# Antibody mutations against a DUF2493 domain-containing protein

A loop arginine stood out in the binding site on this DUF2493 domain-containing protein from Hyphomicrobiales, since both chains of the starting antibody Fv met around it. All structures and binding effects described here were predicted by computation, and none was measured.

Target sequence: MTRLAVIGSRTFRDFPMLCRIIPAYKPSLIISGGCPLGADTFAEWWAELNGVDPLIYLPDGKPGGYHRRDRQIAEACDRLLAFWDGRSPGTRYTVNYARLIEKPVHVVRFKR

Starting antibody: VH: QVQLVQSGAEVKKPGASVKVSCKGSGYTSTEFIDHWVRQAPGQRLEWIGEILNENGLDYYNQKFKGRVTLTVDISASTAYMELSSLRSEDTAVYYCARSDLYSFHPGDFEVWGQGTLVTVSS VL: DVVMTQSPLSLPVTPGEPASISCRSSQSLDDDDGDGTPNWYLQKPGQSPQLLIYGTSNRYSGVPDRFSGSGSGTDFTLKISRVEAEDVGVYYCMQTNDDEDTFGQGTKVEIK

Co-folded model of the target and the binder:
Amino acid sequence: MTRLAVIGSRTFRDFPMLCRIIPAYKPSLIISGGCPLGADTFAEWWAELNGVDPLIYLPDGKPGGYHRRDRQIAEACDRLLAFWDGRSPGTRYTVNYARLIEKPVHVVRFKR
Amino acid sequence: QVQLVQSGAEVKKPGASVKVSCKGSGYTSTEFIDHWVRQAPGQRLEWIGEILNENGLDYYNQKFKGRVTLTVDISASTAYMELSSLRSEDTAVYYCARSDLYSFHPGDFEVWGQGTLVTVSS
Amino acid sequence: DVVMTQSPLSLPVTPGEPASISCRSSQSLDDDDGDGTPNWYLQKPGQSPQLLIYGTSNRYSGVPDRFSGSGSGTDFTLKISRVEAEDVGVYYCMQTNDDEDTFGQGTKVEIK
Repeated sequence: MTRLAVIGSRTFRDFPMLCRIIPAYKPSLIISGGCPLGADTFAEWWAELNGVDPLIYLPDGKPGGYHRRDRQIAEACDRLLAFWDGRSPGTRYTVNYARLIEKPVHVVRFKR
Repeated sequence: QVQLVQSGAEVKKPGASVKVSCKGSGYTSTEFIDHWVRQAPGQRLEWIGEILNENGLDYYNQKFKGRVTLTVDISASTAYMELSSLRSEDTAVYYCARSDLYSFHPGDFEVWGQGTLVTVSS
Repeated sequence: DVVMTQSPLSLPVTPGEPASISCRSSQSLDDDDGDGTPNWYLQKPGQSPQLLIYGTSNRYSGVPDRFSGSGSGTDFTLKISRVEAEDVGVYYCMQTNDDEDTFGQGTKVEIK
């Protein structure tokens, strides 16, 4: 049972792909950034459909708040799953931070 | 020493195509992005597009979409840019540049090739 | 599309004097905690561009401390505290977003 962080580019549109990947982690908690588009929204939908509790970290509205939120996500998880188009900088930041603090990271690349 | 070495200058006629190569040396990683940038005489730098060496995902400046193709040869550590349907306004120096895929500093073109002059004359 | 506008386009300087170059974006670059904020490049005569400043204010390795960058929102500045002869060339700001990289027009710095 895993506290799974799910992040990704706001351009990610493949909900069926996310639904195929997440179950292998057997998550007990889905951690997301609350972005109204992309992987965050899809992970929250998956959690609702599968009876898994969400934990959502929102930016605090202060300078540096998006990076602080991203660090909270990485720190709270056992594993991080990212859906990344190879370009979006917020996803890149969170993946790099998770690697820096030695969390297992799985990056699923997609073309936007 | 990390380097990007580009192919030599080209002279082309309008309507032709050109393919510029960019060979990396001194690298120990394949997790990087190859960017292409051009500079027409007296003009600003203009981003053409980029390609992720790891899996070949490519992204293009909309201005060039449909005329430019980026490719990589991972085993040769070489990236290629092909521009088709050349026009006189495509006369420029074409640069490749490389960035670390997982850098904390997105868009930081740390290493640049020497440039390749492409002249399109009618 | 983000448009980057530099001023001045031509900057004749006296060695030993300070220089300042402005870069303005057509839309705010604050959304990702500086992830999309500009890099600065110097293209010396007959050379390829070289990275000076990344993420608004961070000096790249080997860049002298007379170079500094600042700014937020839509307004960014590169300063040279004391111009030296080797500082001549064209300076470019560049932003990165999800869609593309965009350069300013360039500012030609030359000795008067």

Numbering is sequential along each chain. Antibody residues are marked VH or VL, and unmarked ones belong to the target. The arginine, Arg87, initially formed salt bridges with VH Glu50 and VL Asp101. Each round mutated the reference, meaning the best design so far, beginning with the starting antibody.

## Round 1: isoleucine in place of VH Leu57, proline in place of VH Asp58, glutamine in place of VL Asp33

In CDR-H2, VH Leu57 rested against Lys111 and VH Asp58 paired with its charge. In CDR-L1, VL Asp33 hydrogen-bonded to the backbone of Tyr66 and His67. The variant was a far poorer predicted binder and was dropped. It could not be placed reliably on the target, and no single mutation could be blamed.

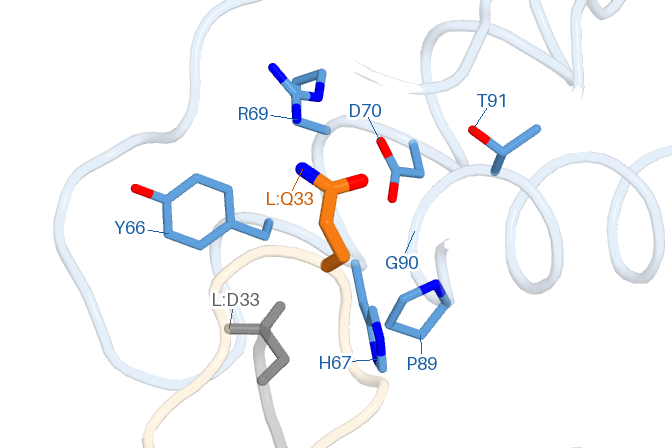
Glutamine (new, orange) in place of VL Asp33 (old, gray), with target Tyr66, His67 and Arg69 (blue). These views use one predicted model apiece and draw its polar contacts as dashes; a bond that most other predictions lack is treated as absent in the text.

## Round 2: proline in place of VL Leu29, serine in place of VL Asp32, threonine in place of VL Gly34

Of these CDR-L1 residues, VL Asp32 grazed Pro89 and the others made no lasting contact. The mutations produced a better predicted binder, which became the reference. VL Ser32 brushed Arg10, and VL Asp98 gained contact with Ser88. Adding proline and removing glycine may have stiffened the loop.

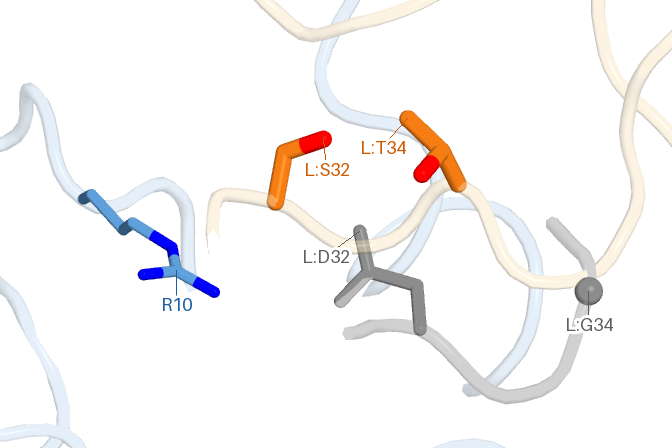
Serine and threonine in place of VL Asp32 and VL Gly34, with target Arg10.

## Round 3: lysine in place of VH Tyr59, glutamate in place of VL Asp101

VH Tyr59 hydrogen-bonded to the Asp85 backbone and lay against Arg112, while VL Asp101 in CDR-L3 paired with Arg87. This was a much poorer predicted binder, with no dependable bound structure. Lysine may have been unwelcome beside Arg112, though this round did not separate the mutations.

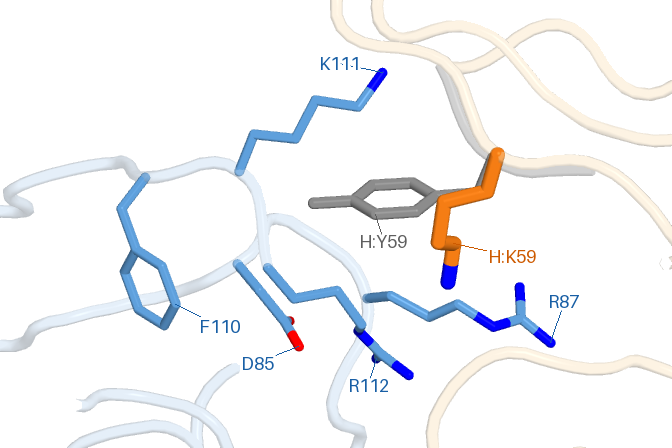
Lysine in place of VH Tyr59, with target Asp85, Arg87 and Arg112.

## Round 4: isoleucine in place of VH Glu31, arginine in place of VH Glu54

VH Glu31 in CDR-H1 only skimmed Arg99, whereas VH Glu54 in CDR-H2 formed a salt bridge with Arg109. A far poorer predicted binder resulted, and its placement was uncertain. Losing two acids while adding a bulky cation may have suited this basic surface badly.

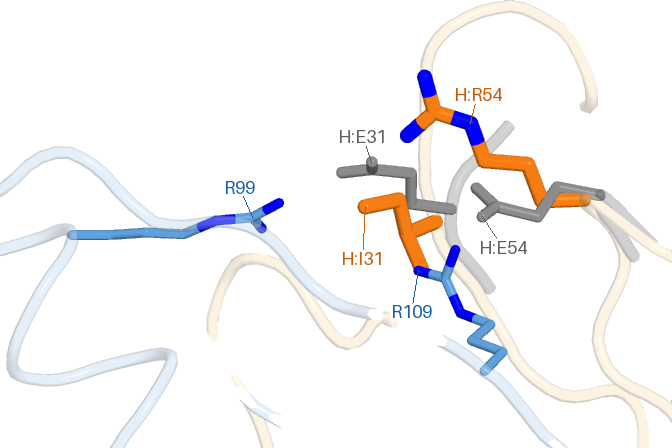
Arginine and isoleucine in place of VH Glu54 and VH Glu31, with target Arg99 and Arg109.

## Round 5: tyrosine in place of VH His105

VH His105 in CDR-H3 had no consistent partner on the target. Predicted binding was about the same, so the reference stood. The tyrosine reached His67, but VH Asp58 lost a backbone hydrogen bond with Lys111, possibly offsetting the gain.

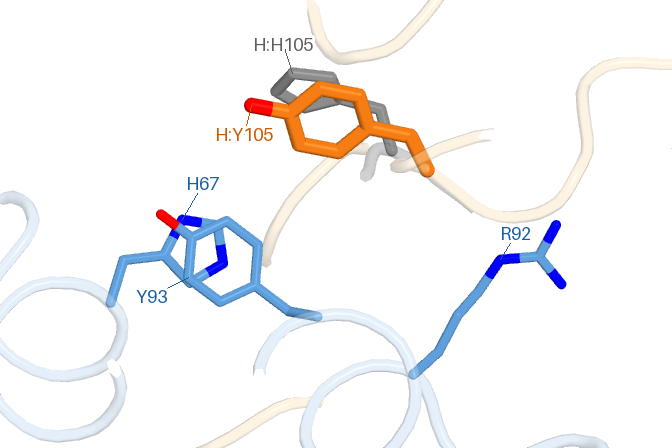
Tyrosine in place of VH His105, with target His67, Arg92 and Tyr93.

## Round 6: lysine in place of VH Glu54

This mutation reversed the charge that paired with Arg109. The variant was neither a better nor a poorer predicted binder and was not kept. Lysine found no stable contact, so the salt bridge appeared dispensable. Its loss alone probably did not explain round 4.

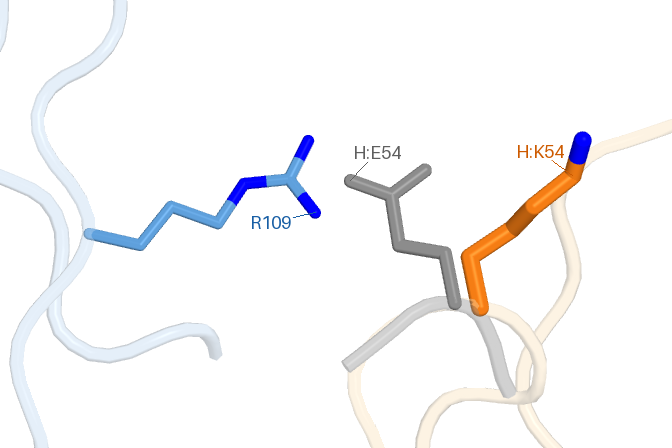
Lysine in place of VH Glu54, with target Arg109.

## Round 7: proline in place of VL Asp101

The aspartate supplied one of the two salt bridges to Arg87. With proline, the antibody was a much poorer predicted binder and had no reliable placement. Proline offers arginine no side-chain hydrogen bond, and its ring may also have distorted CDR-L3.

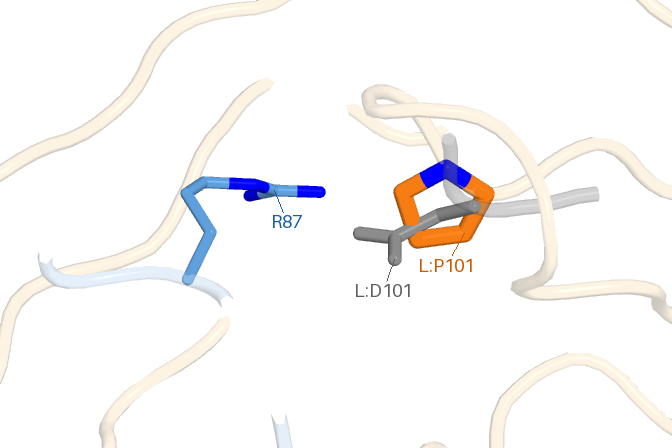
Proline in place of VL Asp101, with target Arg87.

## Round 8: isoleucine in place of VH Leu52, serine in place of VL Gly36

VH Leu52 lightly touched Gly86, as VL Gly36 did His67. The result was a comparable predicted binder, and the reference stayed. VH Ile52 settled against Gly86, while VL Ser36 hydrogen-bonded to His67 and met Pro89. Nearby CDR-L1 residues gained contacts with Arg10 and Tyr66, though VL Asp98 lost Ser88. The added contacts brought no clear predicted benefit.

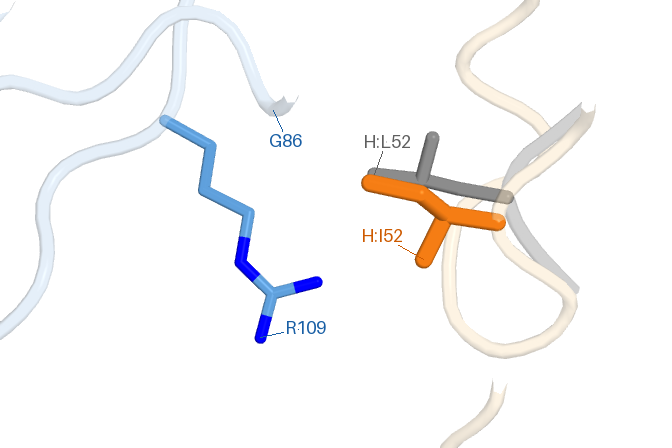
Isoleucine in place of VH Leu52, with target Gly86 and Arg109.

## Round 9: glutamate in place of VL Asp101

The acid facing Arg87 was lengthened by one carbon. Predicted binding hardly moved, and aspartate was retained. Glutamate preserved the salt bridge, which suggested that the loss in round 3 involved the lysine in place of VH Tyr59.

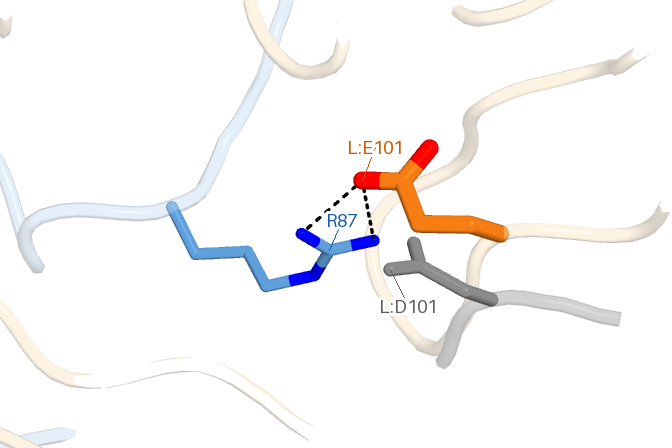
Glutamate in place of VL Asp101, with target Arg87.

## Round 10: glutamine in place of VH Asp58, glutamate in place of VL Asp101

VH Asp58 held Lys111 through a salt bridge and a backbone hydrogen bond, and VL Asp101 paired with Arg87. Together the mutations made a far poorer predicted binder. VL Glu101 kept its bridge, but VH Gln58 had no persistent contact. Since the glutamate alone had been tolerated, releasing Lys111 was the likely cause.

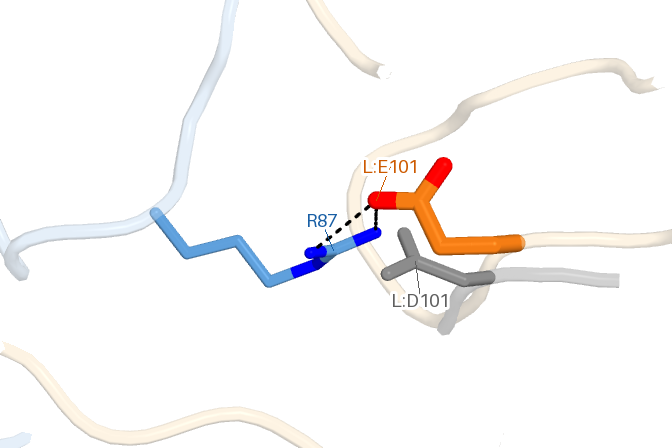
Glutamate in place of VL Asp101, shown beside target Arg87.

## Round 11: serine in place of VH Asp100, threonine in place of VL Asp33, arginine in place of VL Asp101

VH Asp100 grazed Arg92, VL Asp33 now paired with Arg10 and touched Pro89, and VL Asp101 bridged to Arg87. The variant was a much poorer predicted binder whose contacts could not be trusted. Removing three acids near arginines and setting a positive charge against Arg87 plausibly spoiled the charge match.

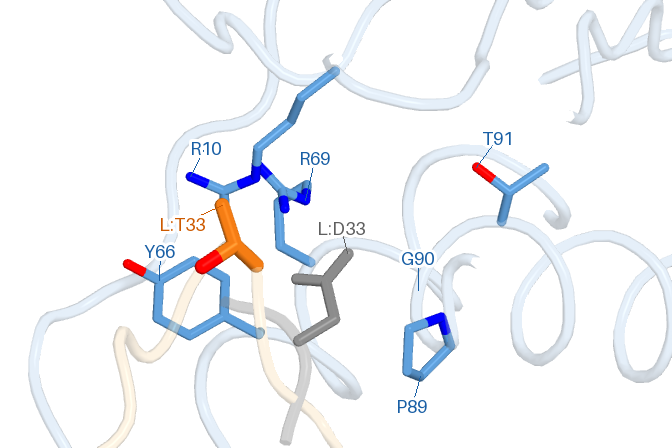
Threonine in place of VL Asp33, with target Arg10, Tyr66 and Pro89.

## Round 12: isoleucine in place of VL Asp33, tryptophan in place of VL Glu100

VL Asp33 engaged Arg10 and Pro89, and VL Glu100 made a backbone hydrogen bond with Arg87. This pair gave a far poorer predicted binder without a convincing bound structure. Hydrophobic side chains probably fitted these charged surroundings poorly, although either mutation could have been responsible.

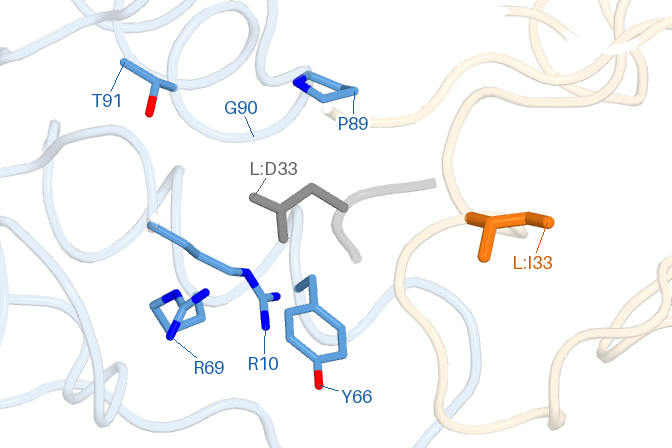
Isoleucine in place of VL Asp33, with target Arg10, Tyr66 and Pro89.

## Round 13: tyrosine in place of VL Asp101

An aromatic ring replaced the short acid paired with Arg87. The antibody became a much poorer predicted binder, and its position on the target was unresolved. Tyrosine was probably too large to present its hydroxyl where the arginine could use it.

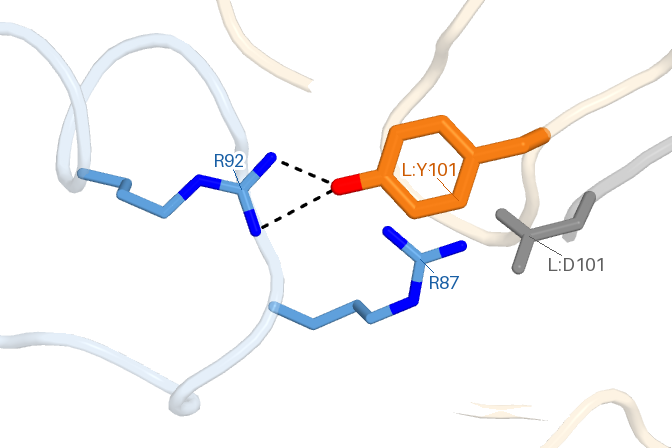
Tyrosine in place of VL Asp101, with target Arg87 and Arg92.

## Round 14: glutamate in place of VL Asp30

VL Asp30 in CDR-L1 made only glancing contact with Tyr66. The longer acid gave a far better predicted binder and was carried into the reference. VL Glu30 had no regular target partner, so the contacts did not explain the gain.

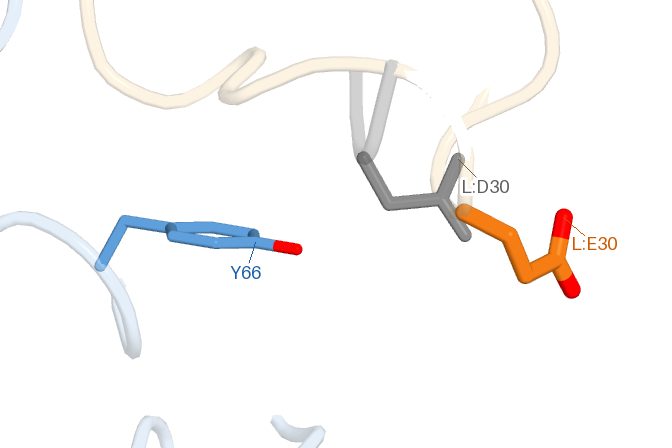
Glutamate in place of VL Asp30, with target Tyr66.

## Round 15: methionine in place of VH Asp34, threonine in place of VL Asn97

VH Asp34 in CDR-H1 had no sustained target contact, while VL Asn97 made a backbone hydrogen bond with Arg87. A better predicted binder emerged and became the reference. Threonine kept that bond, and methionine likewise stayed off the target. Improved packing within the antibody was possible, but the contacts gave no explanation.

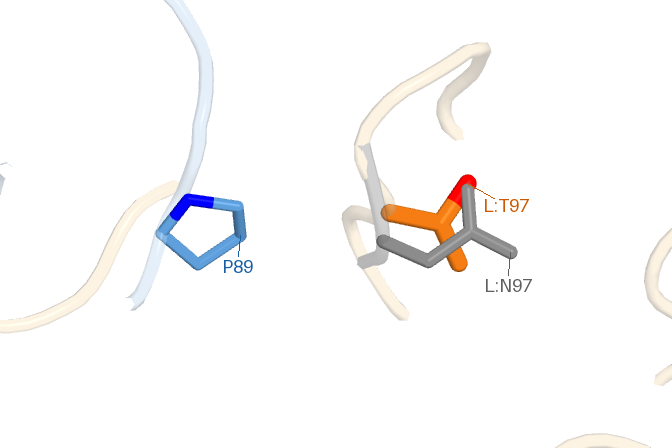
Threonine in place of VL Asn97, with target Pro89.

## Round 16: tyrosine in place of VH His105, threonine in place of VL Asp101

By now VH His105 lay against Tyr93, and VL Asp101 still bridged to Arg87. The combination was a better predicted binder and was adopted as the reference. VH Tyr105 stayed on Tyr93 and VL Thr101 hydrogen-bonded to Arg87, while VH Asp100 lost a backbone hydrogen bond with Arg92. A small neutral partner apparently sufficed for Arg87, though neither mutation could be credited alone.

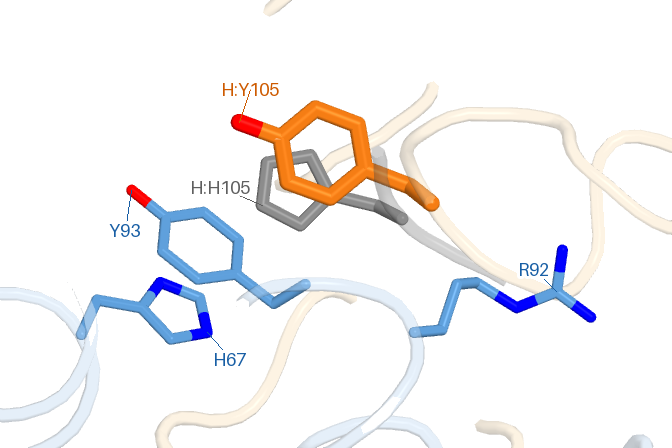
Tyrosine in place of VH His105, with target His67, Arg92 and Tyr93.

## Round 17: glutamine in place of VH Tyr105, tyrosine in place of VL Thr101

VH Tyr105 contacted Tyr93, and VL Thr101 hydrogen-bonded to Arg87. The variant was a far poorer predicted binder and was discarded. VH Gln105 left Tyr93, and VL Tyr101 scarcely reached Arg87. Backbone hydrogen bonds from VH Ser103 to Arg92 and VL Glu100 to Arg87 disappeared, although VL Asp99 gained one with Arg87. As in round 13, bulk beside Arg87 was a likely contributor.

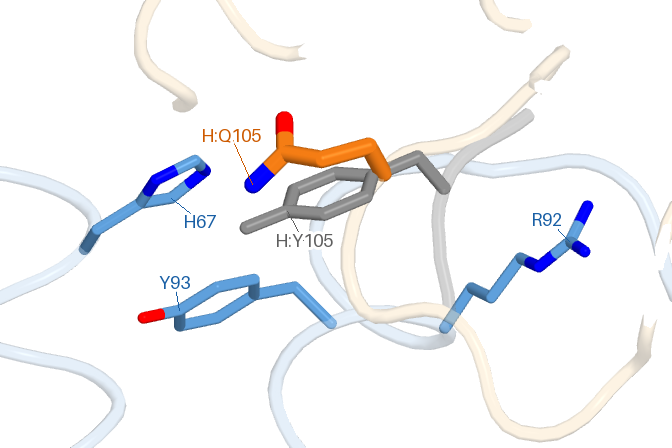
Glutamine in place of VH Tyr105, with target His67, Arg92 and Tyr93.

## The resulting antibody and the target's preferences

The best design came from round 16 and also carried the mutations of rounds 2, 14 and 15. It was a far better predicted binder than the start, with a confidently modelled interface.

Final antibody: VH: QVQLVQSGAEVKKPGASVKVSCKGSGYTSTEFIMHWVRQAPGQRLEWIGEILNENGLDYYNQKFKGRVTLTVDISASTAYMELSSLRSEDTAVYYCARSDLYSFYPGDFEVWGQGTLVTVSS VL: DVVMTQSPLSLPVTPGEPASISCRSSQSPEDSDTDGTPNWYLQKPGQSPQLLIYGTSNRYSGVPDRFSGSGSGTDFTLKISRVEAEDVGVYYCMQTTDDETTFGQGTKVEIK

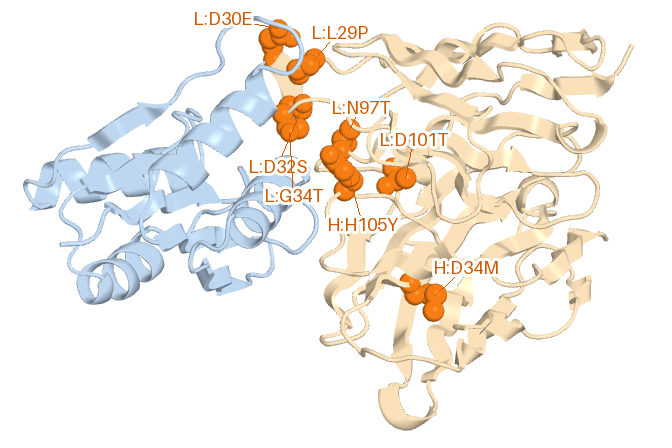
The final complex, with the target pale blue, the antibody pale orange and side chains changed from the start as orange spheres.

The predictions favored enclosing Arg87 with VH Trp47, VH Glu50, VH Tyr59 and backbone hydrogen bonds involving CDR-L3. VL position 101 accepted aspartate, glutamate or threonine, suggesting a need for a compact hydrogen-bonding partner, with charge optional.

Around this center, the favored design set acids against arginines: VL Asp33 met Arg69, VL Asp98 met Arg10, and VL Asp99 met Arg112. CDR-H3 supplied hydrophobic and aromatic packing, with VH Leu101 and VH Tyr102 on Trp84, and VH Phe104 and VH Tyr105 on Tyr93, though most of these positions were never varied.

The predictions also favored keeping VH Tyr59 and VH Asp58, although the latter's bridge to Lys111 was absent from the final model. They argued against proline or tyrosine at VL position 101 and, less certainly, against arginine there or removing several interface acids at once.